The starting design is a 118-residue nanobody directed against the F subunit of a vacuolar H+-transporting two-sector ATPase from an unclassified Spirochaetota bacterium. The target sequence may be just one domain of that protein.

Target: MKTVVLGDKYTVLLFSFAGLEGRIVENEAQAIEQVKDIRRNKEYGLMIVTERIAQWANTWINKTRFSKSNLLIVEVPDRSGHIETGKSLSDFIREAVGIRI

Starting nanobody: QVQLVESGGGLVQAGGSLRLSCAASGSISSIPMLGWYRQAPGKQRDFLAVITSADHPYYADSVKGRFTISRDNAKNTAYLQMNSLKVEDTAVYYCAAAYYDGSIGFYWGQGTQVTVSS

Predicted complex (target, then binder):
Amino acid sequence: MKTVVLGDKYTVLLFSFAGLEGRIVENEAQAIEQVKDIRRNKEYGLMIVTERIAQWANTWINKTRFSKSNLLIVEVPDRSGHIETGKSLSDFIREAVGIRI
Amino acid sequence: QVQLVESGGGLVQAGGSLRLSCAASGSISSIPMLGWYRQAPGKQRDFLAVITSADHPYYADSVKGRFTISRDNAKNTAYLQMNSLKVEDTAVYYCAAAYYDGSIGFYWGQGTQVTVSS
């Protein structure tokens, strides 16, 4: 099972230091394209997606959640680590993901 | 492409301090993420710290409070101030950079040895 992050540039690059694969999404067309691509690949078991991207691809996110898919989708706030400095990277990621679980 | 050069490694007594530097260079104007990892013999490479171009640092739990990461954006250089060093901190220390230019790049330096003696 693999995890993939769909997010803005800073989120994706920051999560890469925690060893998480990411895809930078800058607009609605890219969001839809990436969600459709990821849901076709059975290697992915978890998709972490920022709120704006989830809004852009809302139809496909909902299709995946209500299907028989094994892909878990977790939404995280946009720019969740933007404000706090000195935070543990693991705590930052856990806090961001925990907001939706 | 990005080239990373670490410096400042060496031998230090337990309880001592050491400052590592990482100069980033290449065909890019700035590096959004600069950070540090380490690898002890026979172990996996461990994340230590990362700092964004906006000077927002994040740390591994194991080094928070003892290590401080900083950067000089004009020089594309990151620093790791290591205090209260322990024998367990003995490792090769690697600078790392994450960059986006149409695709995600994640680059490593050659490493610098840090040895902490008891």

Residues are numbered sequentially along each chain, not by an antibody scheme. The structures are predictions, and every change in binding is a computational model's assessment of them, not a measurement.

The nanobody sits against a target helix bearing Tyr10, Leu13, Leu14 and Phe17. Its Met33, in CDR1, lies across these side chains, while its Tyr37, Phe47, Val50, Ala96, Ala98 and Phe106 surround the target's Phe17. CDR2 runs beside the target loop around Gly86 and on to Leu89, and CDR3 reaches the target's Lys9 and Ile24. Each round makes substitutions in the reference, the best nanobody so far, and is compared with it.

Round 1 tries p.Ala98Leu, which is predicted to weaken binding greatly. The CDR3 alanine rests against the target's Leu13 and Phe17, and the variant has no reliable pose. Leucine may be too bulky here. The starting design remains the reference.

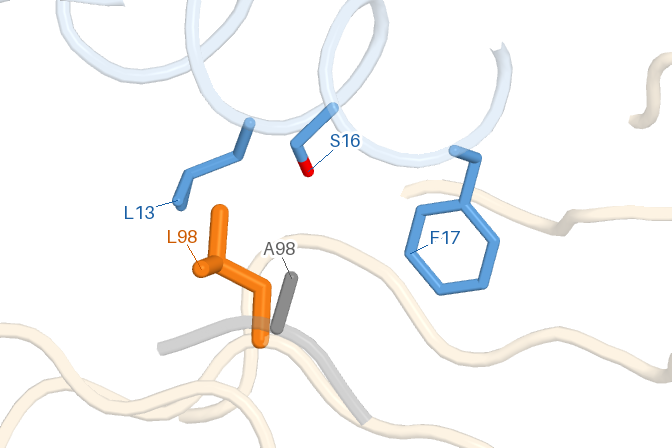
Close-up of p.Ala98Leu laid onto the earlier pose, with the old side chain gray, the new one orange, and target Leu13, Ser16 and Phe17 blue. The close-ups each come from a single predicted structure, whose polar contacts are dashed; only those that persist from model to model count as bonds in the text.

In round 2, p.Gly35Ala is predicted to impair binding severely and is dropped. Gly35 in CDR1 only grazes the target's Phe17. The alanine variant cannot be placed with confidence, perhaps because even a methyl group takes space that the ring needs.

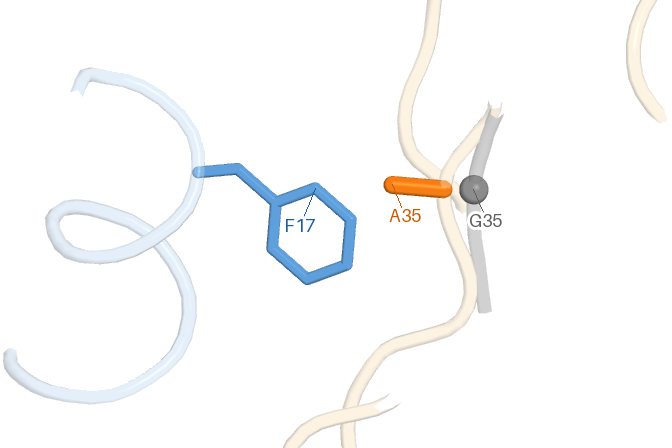
p.Gly35Ala laid onto the earlier pose, beside target Phe17.

Round 3 makes p.Ile104Leu + p.Phe106Leu, and binding is predicted to weaken sharply. In the reference, which stays, these CDR3 residues meet the target's Ile24 and its Ser16 and Phe17, respectively. No dependable pose emerges. Both positions remain hydrophobic, so shape may matter, though the two effects cannot be separated.

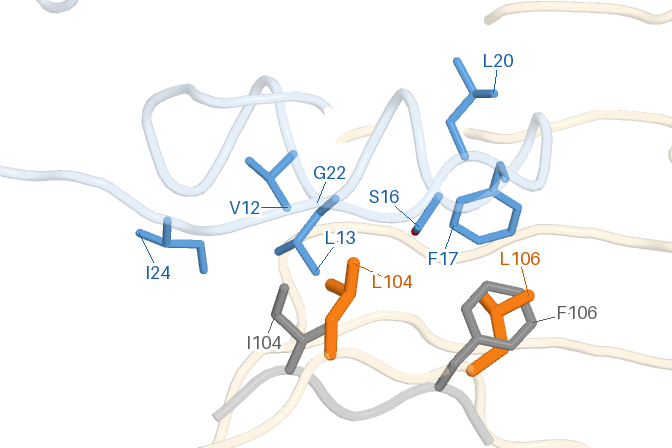
p.Ile104Leu + p.Phe106Leu with target residues including Ser16, Phe17 and Ile24.

The round 4 pair, p.Met33Val + p.Ala98Leu, is predicted to impair binding heavily and is discarded. Short, branched valine probably cannot span the target helix as methionine does. However, the pose is uncertain, and p.Ala98Leu already causes a large predicted loss by itself.

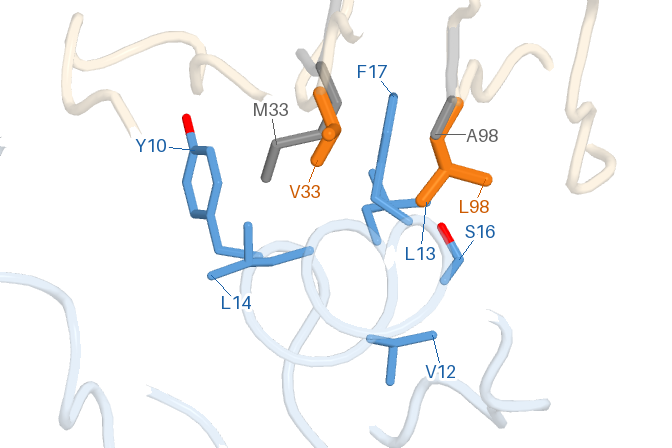
p.Met33Val + p.Ala98Leu laid onto the earlier pose, with target residues including Tyr10, Leu13, Leu14 and Phe17.

Round 5 brings p.Tyr58His + p.Tyr99Phe, predicted to weaken binding and not kept. Tyr58 in CDR2 lies against the target's Leu14, Lys87, Leu89 and Phe92 and hydrogen-bonds to its Gly81 backbone, whereas Tyr99 in CDR3 just brushes target Leu13. A smaller, more polar histidine may suit the greasy patch poorly, but there is no trustworthy pose to check.

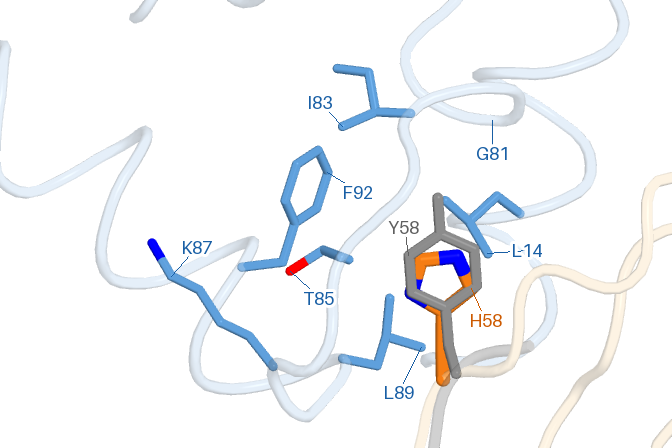
p.Tyr58His with target residues including Leu14, Lys87, Leu89 and Phe92.

With p.Ala96Asp + p.Ala98Thr in round 6, binding is predicted to weaken greatly, and the reference stands. Both CDR3 alanines touch the target's Phe17, and the variant finds no convincing placement. Burying a carboxylate beside that ring is a plausible cost, as is crowding by threonine.

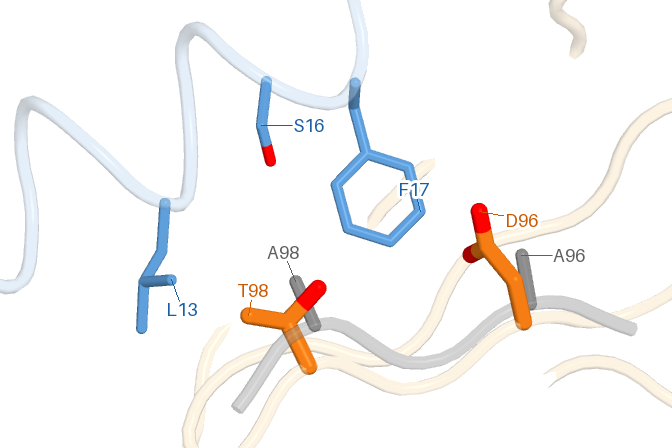
p.Ala96Asp + p.Ala98Thr laid onto the earlier pose, near target Leu13, Ser16 and Phe17.

Round 7 tests p.Tyr59Ile + p.Ala98Phe, which is predicted to impair binding strongly and is set aside. Tyr59 in CDR2 rests on the target's Gly86, with its backbone hydrogen-bonded to target Lys87, Ser88 and Leu89. The new pose is unresolved. Isoleucine removes a flat ring from that loop, and phenylalanine probably overfills position 98.

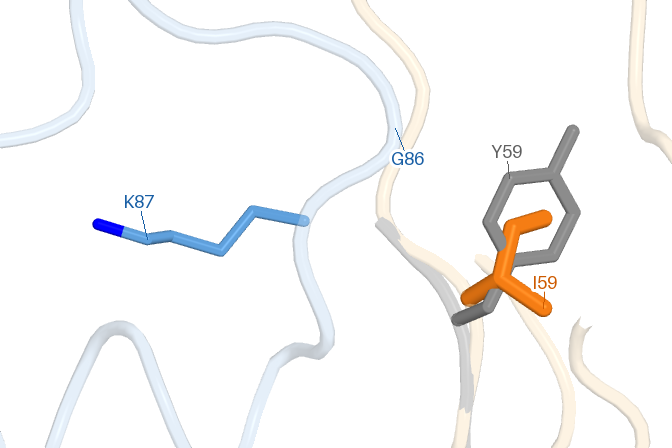
p.Tyr59Ile laid onto the earlier pose, next to target Gly86 and Lys87.

Round 8 introduces p.Pro32Asp + p.Tyr58Phe, which is predicted to strengthen binding. In CDR1, Asp32 keeps the proline's contact with target Leu13 and adds a salt bridge to target Lys9. Phe58 gives up the Gly81 hydrogen bond and Lys87 contact but still lies against the target's Leu14, Leu89 and Phe92. The nanobody's Ile104 also gains target Leu13. Charge pairing and a fully nonpolar ring could each contribute, and both substitutions enter the reference.

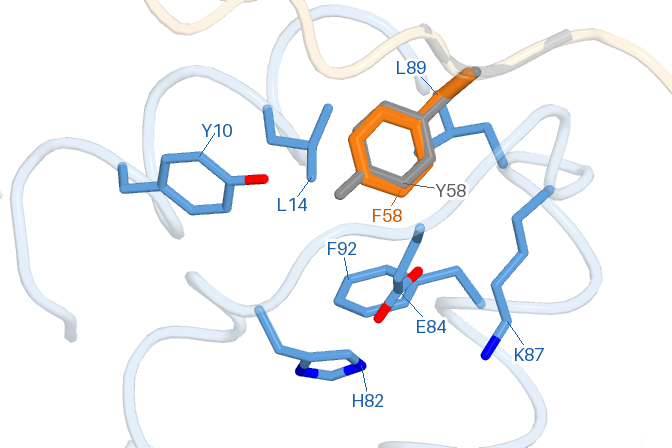
p.Tyr58Phe with target residues including Leu14, Leu89 and Phe92.

In round 9, p.Val50Asn + p.Tyr59Lys is predicted to weaken binding drastically and is rejected. These CDR2 substitutions put a polar amide where valine meets the target's Phe17, and a positive charge near its Lys87. Either could be unfavorable, but the model settles on no clear pose.

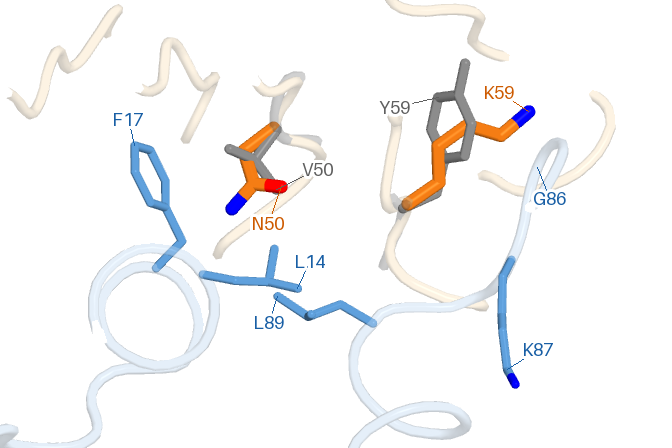
p.Val50Asn + p.Tyr59Lys laid onto the earlier pose, with target residues including Phe17, Gly86 and Lys87.

Round 10 combines p.Tyr100Phe + p.Phe106Pro and is predicted to impair binding greatly, leaving the reference as it is. Tyr100 in CDR3 leans on the target's Lys9 and Ile24, and Phe106 on its Phe17. The variant's placement is uncertain. Losing a hydroxyl looks milder than introducing proline, which shortens the side chain and constrains the backbone, but neither is tested alone.

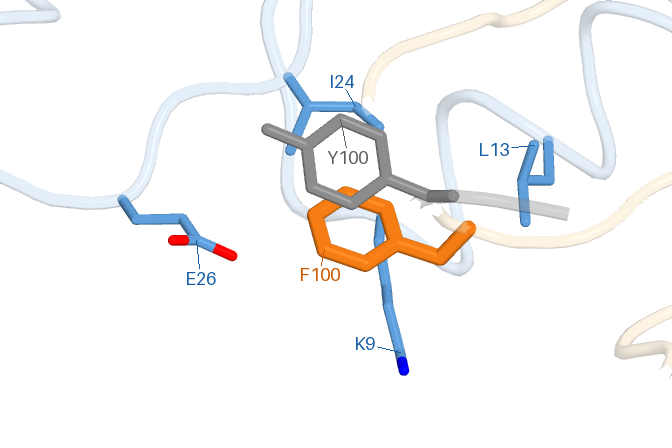
p.Tyr100Phe among target Lys9, Leu13, Ile24 and Glu26.

Round 11 applies p.Ala98Leu to the current reference, where it is predicted to weaken binding. This time there is a pose, in which leucine touches target Leu13 as well as Phe17. The nanobody's Pro57 and Phe58 gain contacts with the target loop, but its Ile104 leaves target Ile24. The extra bulk may displace CDR3, and alanine stays.

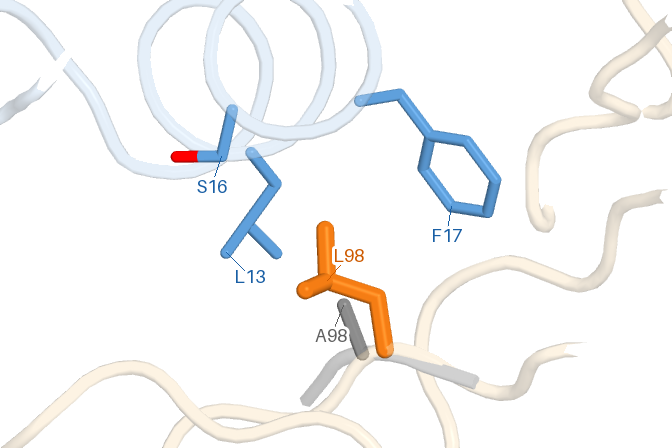
p.Ala98Leu against target Leu13, Ser16 and Phe17.

For p.Met33Leu, in round 12, the prediction is impaired binding. Leucine meets the same target helix residues, but the pose shifts. The nanobody's Ser53 gains a hydrogen bond to target Tyr10, while its Phe47 leaves target Phe17, Phe58 leaves target Phe92, and Tyr59 loses its backbone bond to target Leu89. Unbranched methionine seems to seat the interface better and is retained.

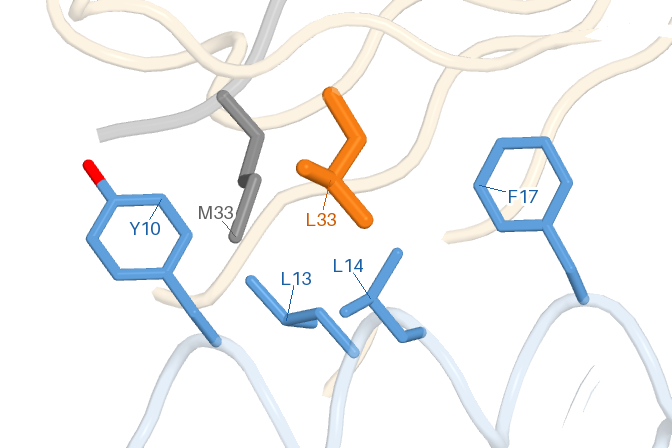
p.Met33Leu against target Tyr10, Leu13, Leu14 and Phe17.

Round 13 makes p.Tyr59Trp + p.Ala96Ser, and binding is predicted to improve. Tryptophan covers the target's Lys87 as well as Gly86, keeping the backbone bond to Leu89 but losing the one to Lys87. Ser96 only skims target Phe17, whose backbone bond with the nanobody's Tyr37 disappears. The nanobody's Thr52 gains a hydrogen bond to target Tyr10, and Ile104 and Phe106 pick up target Val12 and Ser16. The broader ring may help, though its effect is not isolated. This variant becomes the reference.

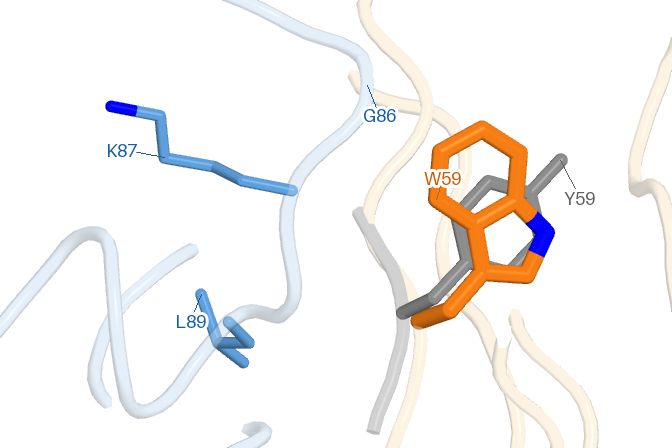
p.Tyr59Trp beside target Gly86, Lys87 and Leu89.

In round 14, p.Gly105Ser is predicted to weaken binding and is not adopted. Neither residue at this CDR3 position touches the target consistently. The nanobody's Tyr37 regains its bond to the target's Phe17 backbone, and Ile104 loses target Val12. These contacts do not explain the result, although glycine may allow a loop shape that serine disfavors.

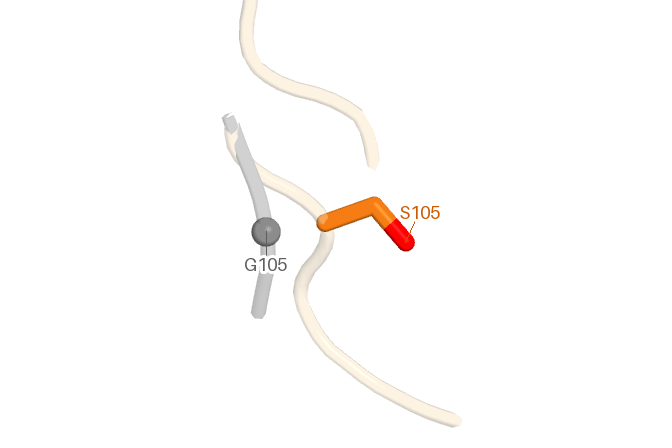
p.Gly105Ser, with no target residue close enough to be drawn.

Round 15 tries p.Phe106Arg, which is predicted to strengthen binding and gives the new reference. Arginine still lies against the target's Phe17 and turns simple contact with Ser16 into a hydrogen bond. The nanobody's His56 gains target Ile83, while Ile104 loses target Val12. A long side chain with a polar tip appears to suit a spot where an aromatic ring adjoins a hydroxyl.

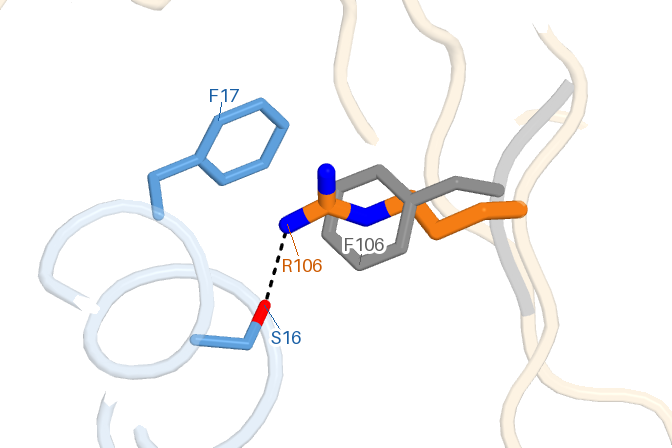
p.Phe106Arg with target Ser16 and Phe17.

The round 16 pair, p.Met33Arg + p.Tyr100Trp, is predicted to impair binding severely and is dropped. Unlike position 106, position 33 faces the middle of the target's hydrophobic helix surface, where a charge is probably costly to bury. With no credible pose, the effect of a larger ring near target Lys9 and Ile24 is unknown.

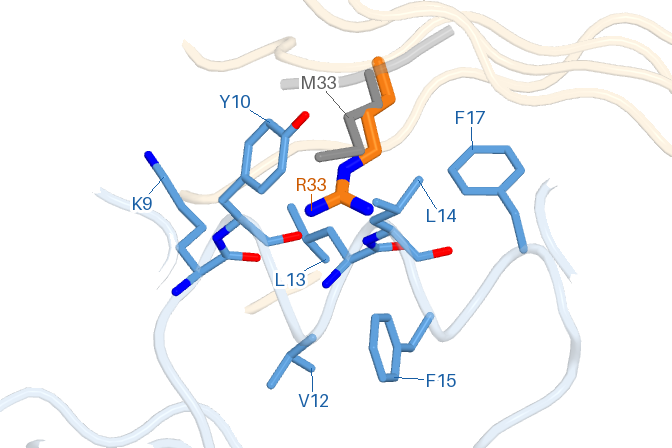
p.Met33Arg laid onto the earlier pose, with target residues including Tyr10, Leu13, Leu14 and Phe17.

Round 17 makes p.Trp59Asn + p.Arg106Asn, predicted to weaken binding greatly and likewise discarded. Asn59 has no lasting hold on the target's Gly86 to Leu89 stretch, and Asn106 scarcely reaches its Ser16 and Phe17. Hydrogen bonds from the nanobody's Thr52 and His56 to target Tyr10, and from Asp61 to target Ser90, also vanish. Asparagine may simply be too short at either position.

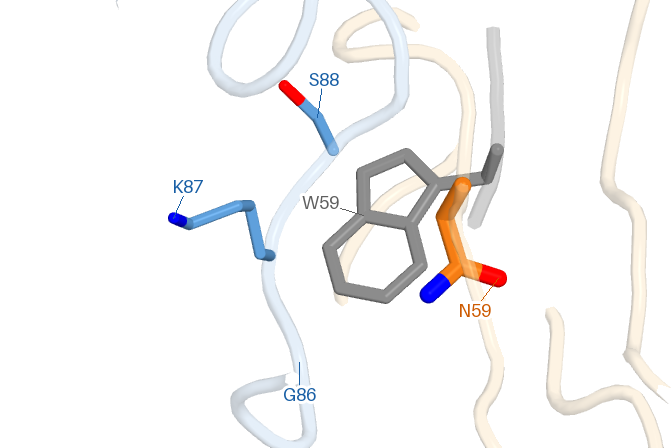
p.Trp59Asn near target Gly86, Lys87 and Ser88.

In round 18, p.Tyr100Arg is predicted to impair binding, so tyrosine stays. Arginine keeps the contacts with the target's Lys9 and Ile24 and adds a salt bridge to its Glu26, so the contacts alone do not account for the loss. Repulsion from Lys9, or the cost of replacing a rigid ring with a flexible chain, may outweigh the new pairing.

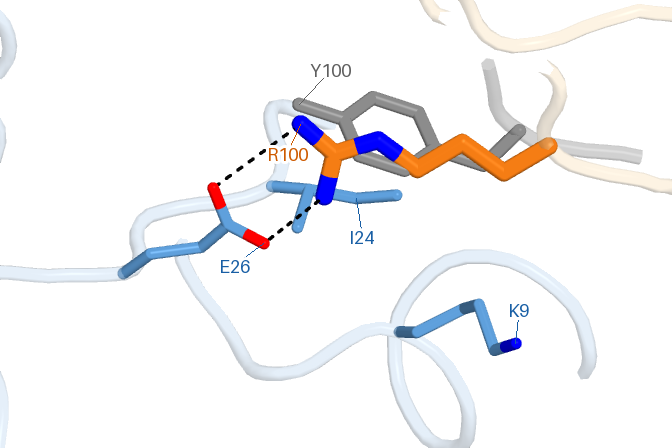
p.Tyr100Arg with target Lys9, Ile24 and Glu26.

Round 19 tests p.Met33Leu + p.Pro57Ala, which is predicted to weaken binding sharply and is not kept. Leu33 again meets the same target helix residues. In CDR2, Ala57 forms a backbone hydrogen bond with target Gly86, which proline only grazes, but Thr52 and His56 lose their bonds to target Tyr10. Leucine is unfavorable alone in round 12, and removing proline may also loosen CDR2.

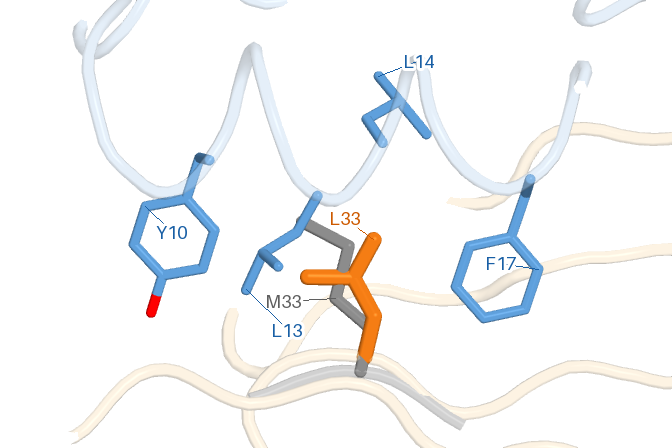
p.Met33Leu with target Tyr10, Leu13, Leu14 and Phe17.

The best design is the round 15 reference, carrying p.Pro32Asp + p.Tyr58Phe + p.Tyr59Trp + p.Ala96Ser + p.Phe106Arg. It is predicted to improve binding greatly over the start, although confidence in its modelled interface is only moderate.

Final nanobody: QVQLVESGGGLVQAGGSLRLSCAASGSISSIDMLGWYRQAPGKQRDFLAVITSADHPFWADSVKGRFTISRDNAKNTAYLQMNSLKVEDTAVYYCSAAYYDGSIGRYWGQGTQVTVSS

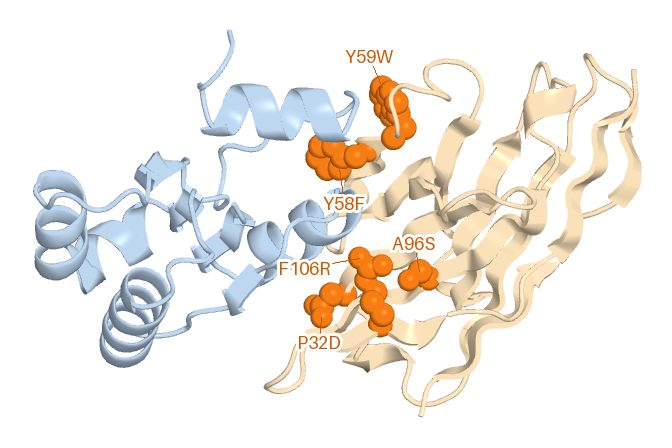
The whole final complex, with the target pale blue, the nanobody pale orange, and side chains that differ from the start as orange spheres.

For this target, the predictions favor a close, mostly nonpolar fit over the helix bearing Leu13, Leu14 and Phe17. On the nanobody, that means flexible methionine at 33, Phe47 and Val50 against the target's Phe17, and small residues at 35, 96 and 98. The favored design also has phenylalanine at 58 facing the target's Leu14, Leu89 and Phe92, tryptophan at 59 along its Gly86 loop, and Tyr100 and Ile104 against its Ile24.

Polar groups are favored around this core: arginine at 106 reaching target Ser16, aspartate at 32 pairing with target Lys9, and Thr52 and His56 bonding to target Tyr10. Of the retained substitutions, only the arginine is tested alone.

The predictions disfavor added bulk at 35 or 98, branching at 33, serine at 105 and arginine at 100. With less certainty, since the evidence comes from pairs, they also disfavor charge at 33 or 96, non-aromatic residues at 59 and short side chains at 106. An added contact, even a salt bridge, does not by itself mean stronger predicted binding.